The target is an ASCH domain-containing protein from Microbacteriaceae, and the sequence here may be just one of its domains. The site is a patch of strand, helix and loop where charged side chains of both signs mix with a few hydrophobic ones.

Target sequence: MTSILLSVRPAFAHALLAGTKTVEVRRRFPDVATPATIYVYSSTPDRAVLGTIELEGIDRPLASSVWDLYRHEIQIHRQPLEEYLENVNDAAILRVRSPIRWPKAVPLALLRSEIGLEPPQSFRYVDSAREELLRLCANGVTSTTLSALTAAG

Starting binder, a 120-residue nanobody: QLQLVESGGGLVQAGGSMRLSCAASGTIANYYTGWHRQAPGKQRELVARIYGDRTNYDDSVKGRFTISRDNTKNTVYLQMNSLKVEDTAVYYCAALNTGRSSRRRSEVYWGQGTQVTVSS

Predicted complex (target, then binder):
């Protein structure tokens, strides 16, 4: 299964993981194989991976049709949406489902120090080794906690 | 090409009920399907949409309108209860292909529309 790390502004990241926003709009987005796992990186000021959501498909409507087609799922007013899509012919609509908000976010410091996973400007693929490390960090397992456990035993 | 044909529109008294049907010429299982409406002088707006077991409603119709779909009949329904004069519009059935192909523009298929007039 394909896994990606997606950078999202905090308000939208929280709405995605709450399930109130079921599509994410991008000016451009490549052909990513679906279904895929999205690790949701919430940008400044959060600067953390907050959880996961499944990418179920990508629609490519005319940009001028996006608000009419997706207004109830997109969680953005028409004017900001039209400004965002200015000079875009075909928008990319990432359809998502099954959000999972993690009890503890994985902050940028751990992404860098424990995983070597620099957040992208938009998105990046996540290989299986880094994905495994990310899941361990999400569960509180780091080199520090492993050292503490080893010292106890 | 998917063809959509609406039926069930007409004149109804405020407080009344009406059921719209949208028959598709082929399978709609992999489509976002729904109802939009356009009142005179206003922009077309999404009323309700269904895909699988997910439904979405405009706030103005929540609790009054119910969208449903019968995949064996390739038909989408809109049950409209407690109708108000402001619900007067041309109602359009729409289908958006949700296929996995990202190399092509997603196409939206529209019906011709059916007039719903709510009188006081």
């Amino acid at each position: 299964m394909t896994s990606i790390l997606l950078s999202v502004r905090p308000a939208f990241a929280h709405a995605l993981l709450a399930g109130t926003k079921t599509v994410e709009v991008r000016r451009r987005f490549p052909d990513v194989a679906t279904p895929a796992t999205i690790y949701v990186y919430s940008s400044t000021p959060d600067r953390a991976v907050l959880g996961t959501i499944e990418l179920e498909g990508i629609d490519r409507p005319l940009a001028s049709s996006v608000w009419d087609l997706y207004r109830h799922e997109i969680q953005i007013h028409r004017q900001p949406l039209e400004e965002y899509l200015e000079n875009v012919n075909d928008a990319a609509i990432l359809r998502v489902r099954s959000p999972i908000r993690w009890p503890k976010a994985v902050p940028l410091a751990l992404l860098r120090s424990e995983i070597g996973l620099e957040p992208p400007q938009s998105f990046r693929y996540v290989d299986s080794a880094r994905e495994e490390l990310l899941r361990l960090c999400a569960n509180g397992v780091t080199s520090t906690t492993l050292s503490a456990l080893t010292a106890a035993g | 090409q998917l063809q959509l044909v609406e039926s069930g529109g007409g004149l109804v008294q405020a407080g009344g009920s009406m059921r719209l049907s949208c028959a598709a010429s082929g399978t709609i299982a992999n489509y976002y399907t729904g109802w939009h409406r356009q009142a005179p002088g206003k922009q077309r707006e999404l009323v309700a949409r269904i895909y699988g077991d997910r439904t979405n409603y405009d706030d103005s119709v929540k609790g009054r309108f119910t969208i449903s779909r019968d995949n064996t009949k390739n038909t989408v329904y809109l049950q409209m209860n407690s109708l108000k004069v402001e619900d007067t519009a041309v109602y359009y059935c729409a289908a958006l292909n949700t296929g996995r192909s990202s190399r092509r523009r997603s196409e939206v298929y529209w019906g011709q529309g059916t007039q719903v007039t709510v009188s006081s």

All structures and outcomes are computed rather than measured, so each change in binding is a prediction. Numbering runs sequentially along each chain and follows no antibody scheme. Each step makes two replacements in the binder, starting from the best design so far, and is judged against that design.

## Step 1

Problem: In the binder's CDR3, change serine 102 to arginine and serine 106 to threonine. Both serines hydrogen-bond to target Arg60, and Ser106 also rests against it and target Asp59. Would dropping this variant mean missing a better binder?

Solution: Yes, keep it; it is predicted to bind better, and both replacements carry forward. Their contacts are unchanged, while binder Leu96 gains contact with target Leu69. Threonine's branched side chain may steady the backbone pairing, but neither replacement can take the credit alone.

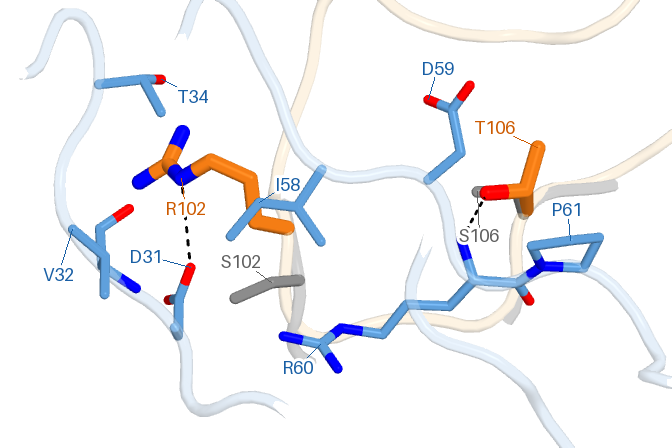
Serine 102 to arginine and serine 106 to threonine, with old side chains gray, new ones orange, and target residues including Asp31, Asp59 and Arg60 blue. These views use one predicted model apiece and draw its polar contacts as dashes; the description keeps to bonds found in a majority of the models.

## Step 2

Problem: Change leucine 96 to tryptophan and arginine 105 to glycine, both in CDR3. Leu96 touches target Leu69, while Arg105 lies against target Leu62 and forms a salt bridge with target Asp90. Would this help or hurt?

Solution: It hurts predicted binding badly, leaving no reliable bound arrangement. Tryptophan may be too bulky, or glycine may cost too much by removing the salt bridge and loosening the loop.

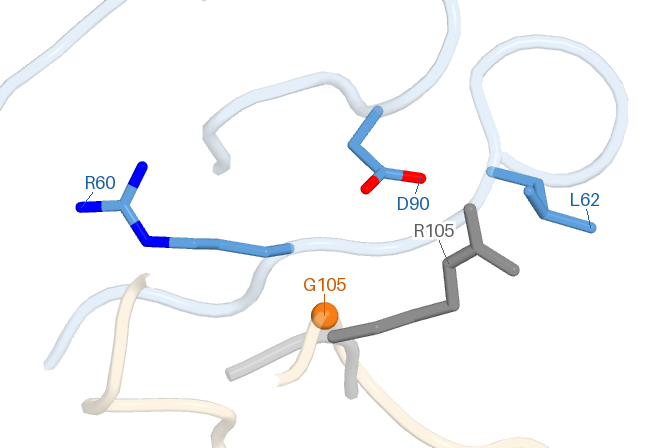
Arginine 105 to glycine, with target Arg60, Leu62 and Asp90.

## Step 3

Problem: Change arginine 54 to histidine in CDR2 and arginine 103 to histidine in CDR3. Arg54 pairs with target Glu56 and hydrogen-bonds to the backbone of target Val96; Arg103 pairs with target Asp31. Does this strengthen the binder's hold?

Solution: No, predicted binding stays roughly where it was, and the pair is not kept. Both salt bridges go, but the binder shifts and His54 hydrogen-bonds to target Arg97. Contacts around target Arg71 and His72 also rearrange, so gains may offset losses.

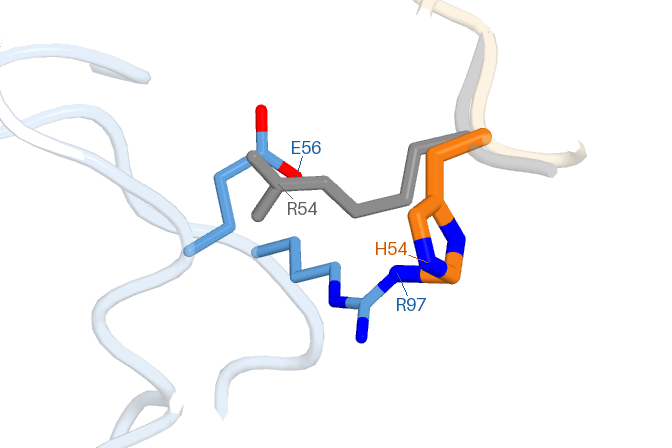
Arginine 54 to histidine, with target Glu56 and Arg97 and the old binder overlaid on the new pose.

## Step 4

Problem: Change arginine 54 to serine and threonine 106 to glutamate. Arg54 bridges to target Glu56, and Thr106 lies against target Asp59 and Arg60. Would discarding this variant lose a better binder?

Solution: No, drop it; predicted binding declines steeply, and the binder cannot be placed with confidence. Glu106 may be repelled by target Asp59, and Ser54 cannot supply the salt bridge.

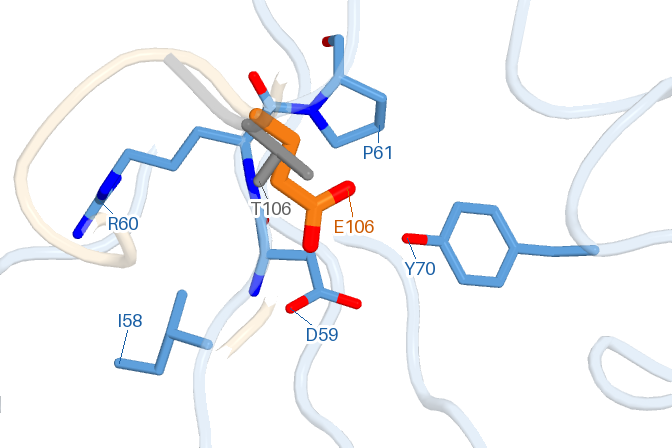
Threonine 106 to glutamate, overlaid on the earlier pose with target Asp59 and Arg60.

## Step 5

Problem: Change arginine 49 to methionine and threonine 106 to phenylalanine. Arg49, in CDR2, pairs with target Glu73 and hydrogen-bonds to the backbone of target Leu69. Thr106 bonds backbone to backbone with target Arg60. Does the interaction gain or suffer?

Solution: It is predicted to suffer greatly, with no convincing complex. Methionine lacks arginine's charge, and phenylalanine may crowd the paired backbones. Either could be responsible.

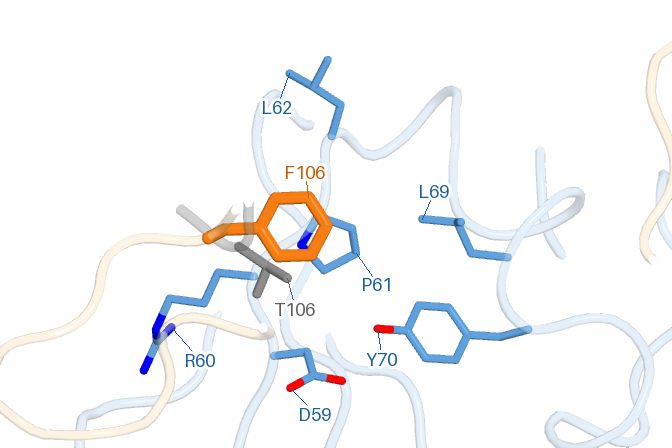
Threonine 106 to phenylalanine, overlaid on the earlier pose with target Asp59, Arg60 and Pro61.

## Step 6

Problem: Change arginine 102 to valine and threonine 106 to histidine. Both residues hold target Arg60 through their backbones. Does the grip tighten?

Solution: No, modelled binding gets much weaker, and the binder's position becomes uncertain. Backbone bonds need a close approach, which a ring at 106 may obstruct, though valine could also distort the loop.

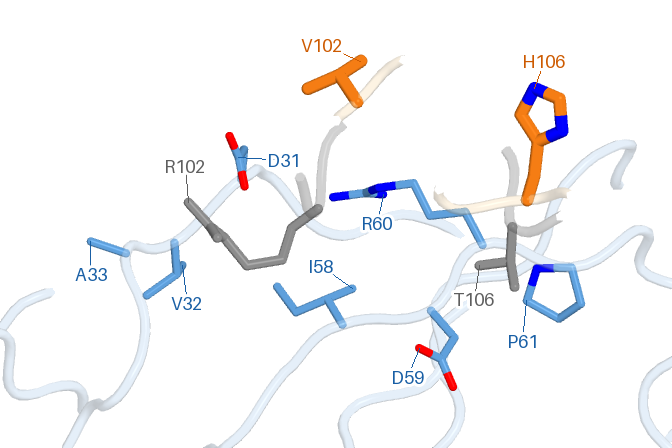
Arginine 102 to valine and threonine 106 to histidine, overlaid on the earlier pose with target Asp31, Asp59 and Arg60.

## Step 7

Problem: In CDR3, change threonine 98 to tyrosine and threonine 106 to glutamate. Thr98 leans on target Arg95 and makes a backbone hydrogen bond to it; Thr106 adjoins target Asp59 and Arg60. Would leaving this pair out overlook a better binder?

Solution: No, leave it out; computed binding falls sharply, with no dependable pose. Glu106 has now fared poorly with two different partners, which casts suspicion on it, although tyrosine's bulk may contribute.

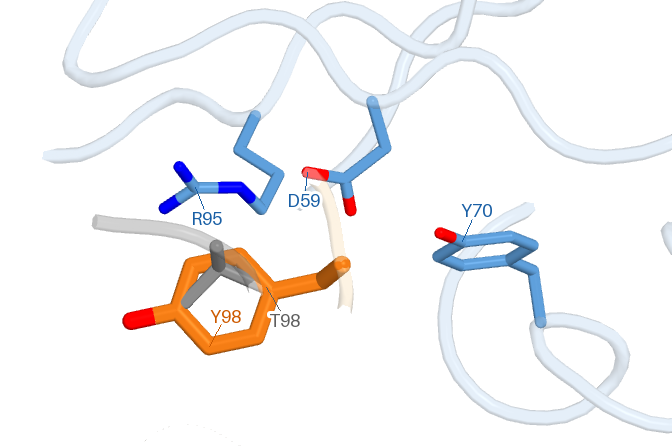
Threonine 98 to tyrosine, with target Asp59, Tyr70 and Arg95.

## Step 8

Problem: Change arginine 49 to histidine and arginine 54 to glutamate. These arginines pair with target Glu73 and Glu56, respectively. Would this help or hurt?

Solution: It hurts severely in the prediction, and no trustworthy complex emerges. Histidine is shorter and mostly neutral, and glutamate sets acid against acid, so CDR2 probably loses its charge match with the target.

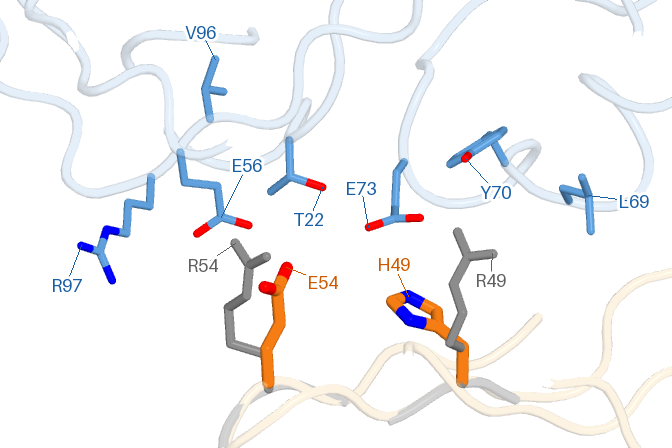
Arginine 49 to histidine and arginine 54 to glutamate, overlaid on the earlier pose with target Glu56 and Glu73.

## Step 9

Problem: Change arginine 49 to asparagine and valine 108 to tyrosine. Arg49 bridges to target Glu73, and Val108, in CDR3, sits against target Leu69. Does this strengthen binding?

Solution: No, binding is predicted to be far weaker, without a clear docking position. Asparagine cannot replace the salt bridge, and tyrosine may overfill the space that valine occupies.

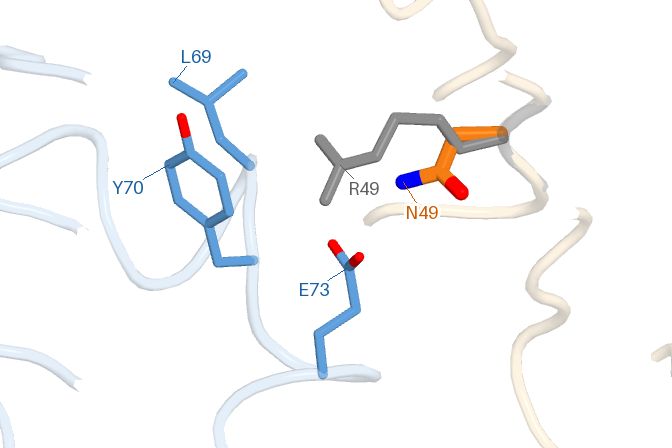
Arginine 49 to asparagine, overlaid on the earlier pose with target Leu69, Tyr70 and Glu73.

## Step 10

Problem: In CDR2, change arginine 49 to tyrosine and aspartate 58 to tyrosine. Arg49 pairs with target Glu73; Asp58 pairs with target Arg71 and hydrogen-bonds to target His72. Would dropping this variant sacrifice a better binder?

Solution: No, drop it; predicted binding is far worse and the pose unreliable. Two charges give way to neutral rings. Every variant lacking Arg49 has done badly, suggesting that it matters, though each carries a second replacement.

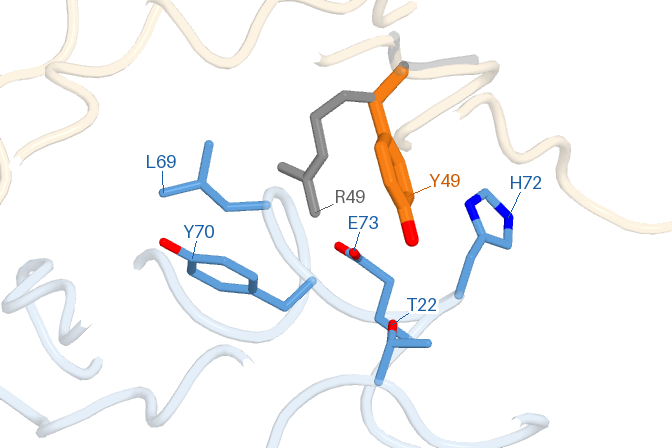
Arginine 49 to tyrosine, overlaid on the earlier pose with target Leu69, His72 and Glu73.

## Step 11

Problem: Change threonine 33 to isoleucine and arginine 102 to serine. Thr33, in CDR1, has no lasting contact with the target, and the backbone of Arg102 bonds to target Arg60. Would this help or hurt?

Solution: It helps predicted binding, and both replacements carry forward. Ser102 keeps the backbone bond, which evidently needs no arginine, and Ile33 still makes no consistent contact. The contacts do not explain the gain.

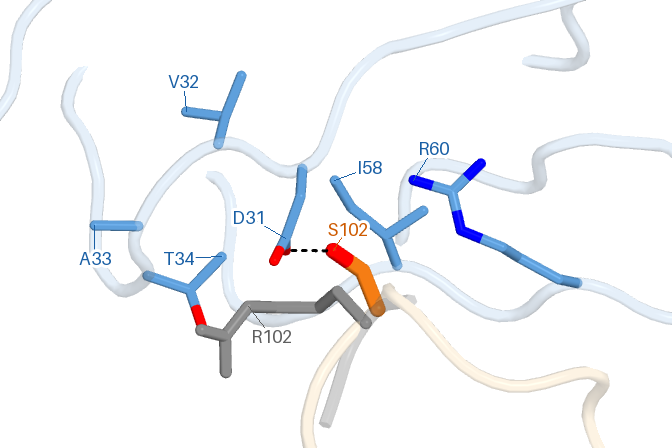
Arginine 102 to serine, with target Asp31, Val32 and Arg60.

## Step 12

Problem: In CDR3, change glycine 99 to threonine and arginine 100 to lysine. Gly99 grazes target Arg95, and Arg100 has no regular partner. Does the binder hold on more firmly?

Solution: No, modelled binding stays about level, and neither replacement is kept. Thr99 still only grazes target Arg95, and Lys100 brushes target Thr34. Such marginal contacts probably count for little.

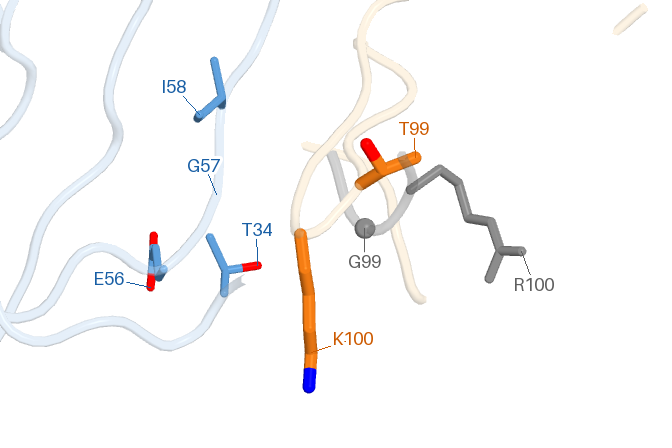
Glycine 99 to threonine and arginine 100 to lysine, with target Thr34 and Ile58 and the old binder overlaid on the new pose.

## Step 13

Problem: In CDR3, change serine 101 to histidine and threonine 106 to glutamate. Ser101 just reaches target Asp31, while Thr106 fits against target Asp59 and Arg60. Would skipping this pair mean missing a better binder?

Solution: No, skip it; predicted binding drops heavily, with no credible placement. A third poor result with Glu106 supports the idea that a longer, acidic side chain is unwelcome beside target Asp59.

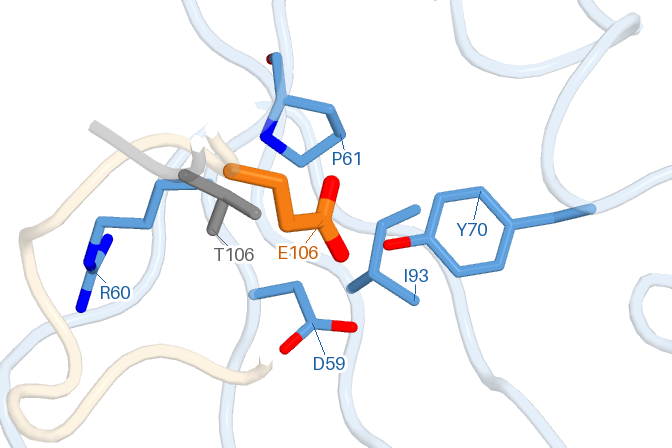
Threonine 106 to glutamate, overlaid on the earlier pose with target Asp59, Arg60 and Tyr70.

## Step 14

Problem: In CDR3, change arginine 100 to lysine and arginine 104 to lysine. Arg100 lacks a stable contact, and Arg104 only skims target Arg60. Would this help or hurt?

Solution: Neither, really, according to the prediction, and the best design so far stands. Lys100 lightly touches target Thr34, and Lys104 skims target Arg60. Keeping the charge at peripheral positions presumably disturbs little.

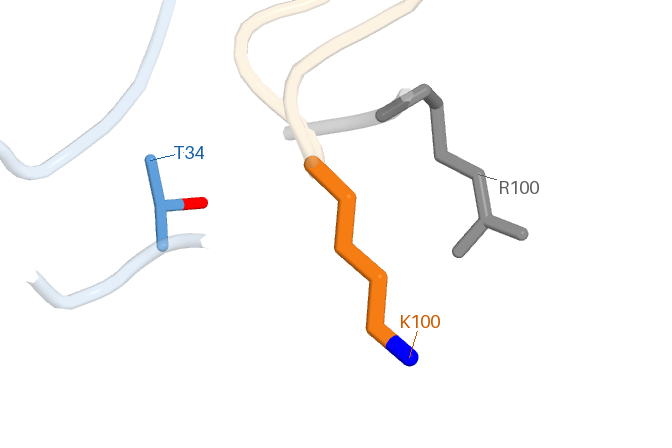
Arginine 100 to lysine, with target Thr34.

## Step 15

Problem: Change tyrosine 32 to arginine and arginine 100 to lysine. Tyr32, in CDR1, rests on target Arg95, and Arg100 has no settled partner. Does this strengthen the binder's hold?

Solution: Yes, predicted binding strengthens greatly, and both replacements carry forward. Arg32 lies against target Tyr70 and forms a salt bridge with target Glu73, while Lys100 makes only glancing contacts. Binder Tyr51 and Asn56 gain hydrogen bonds to target Arg95 and His72, respectively, and binder Arg49 releases target Leu69.

Since Lys100 appeared in two variants that changed little, Arg32 is the likelier cause. It plausibly suits this spot by offering both a flat surface for the aromatic ring and a positive charge for the acid.

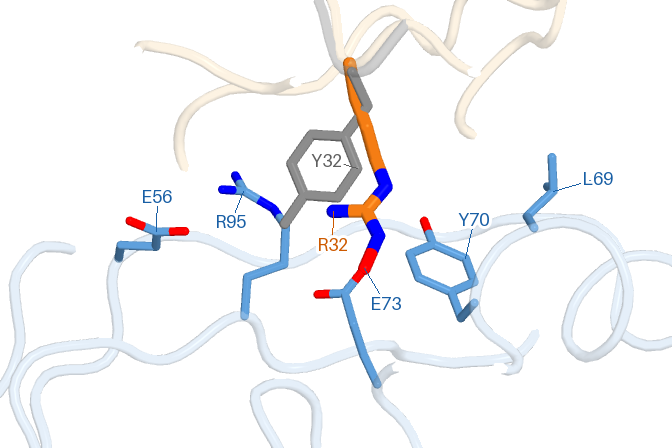
Tyrosine 32 to arginine, with target Tyr70, Glu73 and Arg95.

## Step 16

Problem: Change leucine 96 to glutamine and threonine 106 to serine. Leu96 now touches target Tyr70, and Thr106 lies against target Asp59 and Arg60. Would setting this variant aside lose a better binder?

Solution: No, it is expected to bind about the same and is not kept. Gln96 hydrogen-bonds to target Tyr70, perhaps making up for lost packing. Ser106 gives up contact with target Asp59, and binder Asn56 loses its bond to target His72. Serine's small size probably lets the bonds to the backbone of target Arg60 survive.

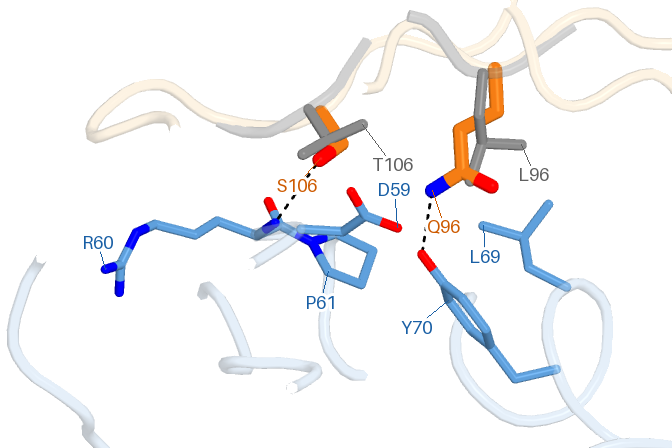
Leucine 96 to glutamine and threonine 106 to serine, with target Asp59, Arg60 and Tyr70.

## Step 17

Problem: Change arginine 32 to tyrosine and threonine 106 to serine. Arg32 engages target Tyr70 and Glu73; Thr106 meets target Asp59 and Arg60. Would this help or hurt?

Solution: It hurts predicted binding a great deal. Tyr32 touches target Tyr70 and Arg95 but makes no salt bridge, and binder Asn56 and Thr98 lose hydrogen bonds. Ser106 keeps its bonds to target Arg60 and was tolerated in step 16, so losing Arg32 is the probable cause.

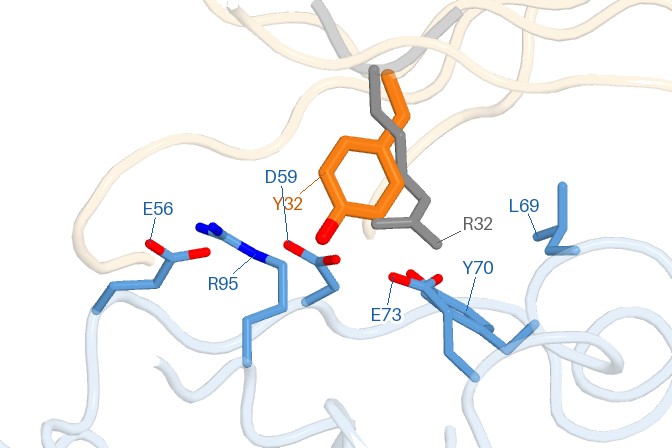
Arginine 32 to tyrosine, with target Tyr70, Glu73 and Arg95.

## Step 18

Problem: Change arginine 32 to lysine and arginine 104 to asparagine. Arg32 contacts target Tyr70 and Glu73, while Arg104 hardly reaches target Arg60. Does this strengthen binding?

Solution: No, modelled binding gets weaker. Lys32 keeps the salt bridge but loses contact with target Tyr70, and the hydrogen bonding of binder Arg49, Asn56 and Thr98 changes. Asn104 remains peripheral, which suggests that charge alone at 32 does not match arginine.

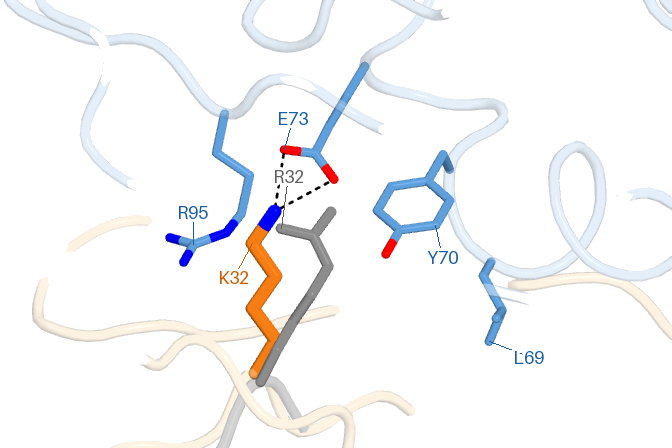
Arginine 32 to lysine, with target Tyr70 and Glu73.

## The resulting design

The best design overall comes from step 15: QLQLVESGGGLVQAGGSMRLSCAASGTIANYRIGWHRQAPGKQRELVARIYGDRTNYDDSVKGRFTISRDNTKNTVYLQMNSLKVEDTAVYYCAALNTGKSSRRRTEVYWGQGTQVTVSS

It differs from the start by tyrosine 32 to arginine, threonine 33 to isoleucine, arginine 100 to lysine and serine 106 to threonine. It is predicted to bind far better than the start, with moderate confidence in the modelled interface.

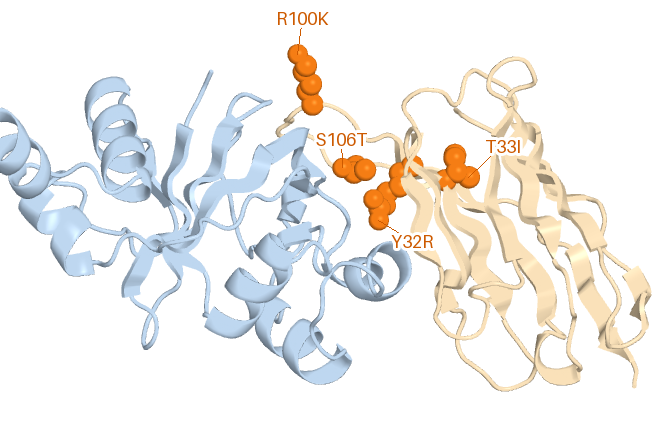
The whole final complex, with the target pale blue, the binder pale orange and side chains that differ from the start as orange spheres.

The predictions favor positive side chains facing the target's acids. Binder Arg32 has the clearest support, reaching both target Glu73 and Tyr70 where lysine and tyrosine each reach only one. Binder Arg49 also pairs with target Glu73, Arg54 with target Glu56, and Arg105 with target Asp90. Histidine appears tolerable at 54.

In CDR3, the predictions favor a small hydroxyl-bearing residue, threonine or serine, at 106, where the backbone pairs with target Arg60. Leucine or glutamine serves at 96 beside target Tyr70, while 99, 100 and 104 appear to accept modest changes.

Because replacements always come in pairs, these preferences remain inferences. With that caution, the predictions argue against removing Arg32 or Arg49 and against putting glutamate or a ring at 106. More tentatively, they discourage giving up the salt bridge at 105, using serine or glutamate at 54, and placing large aromatics at 58, 96, 98 or 108.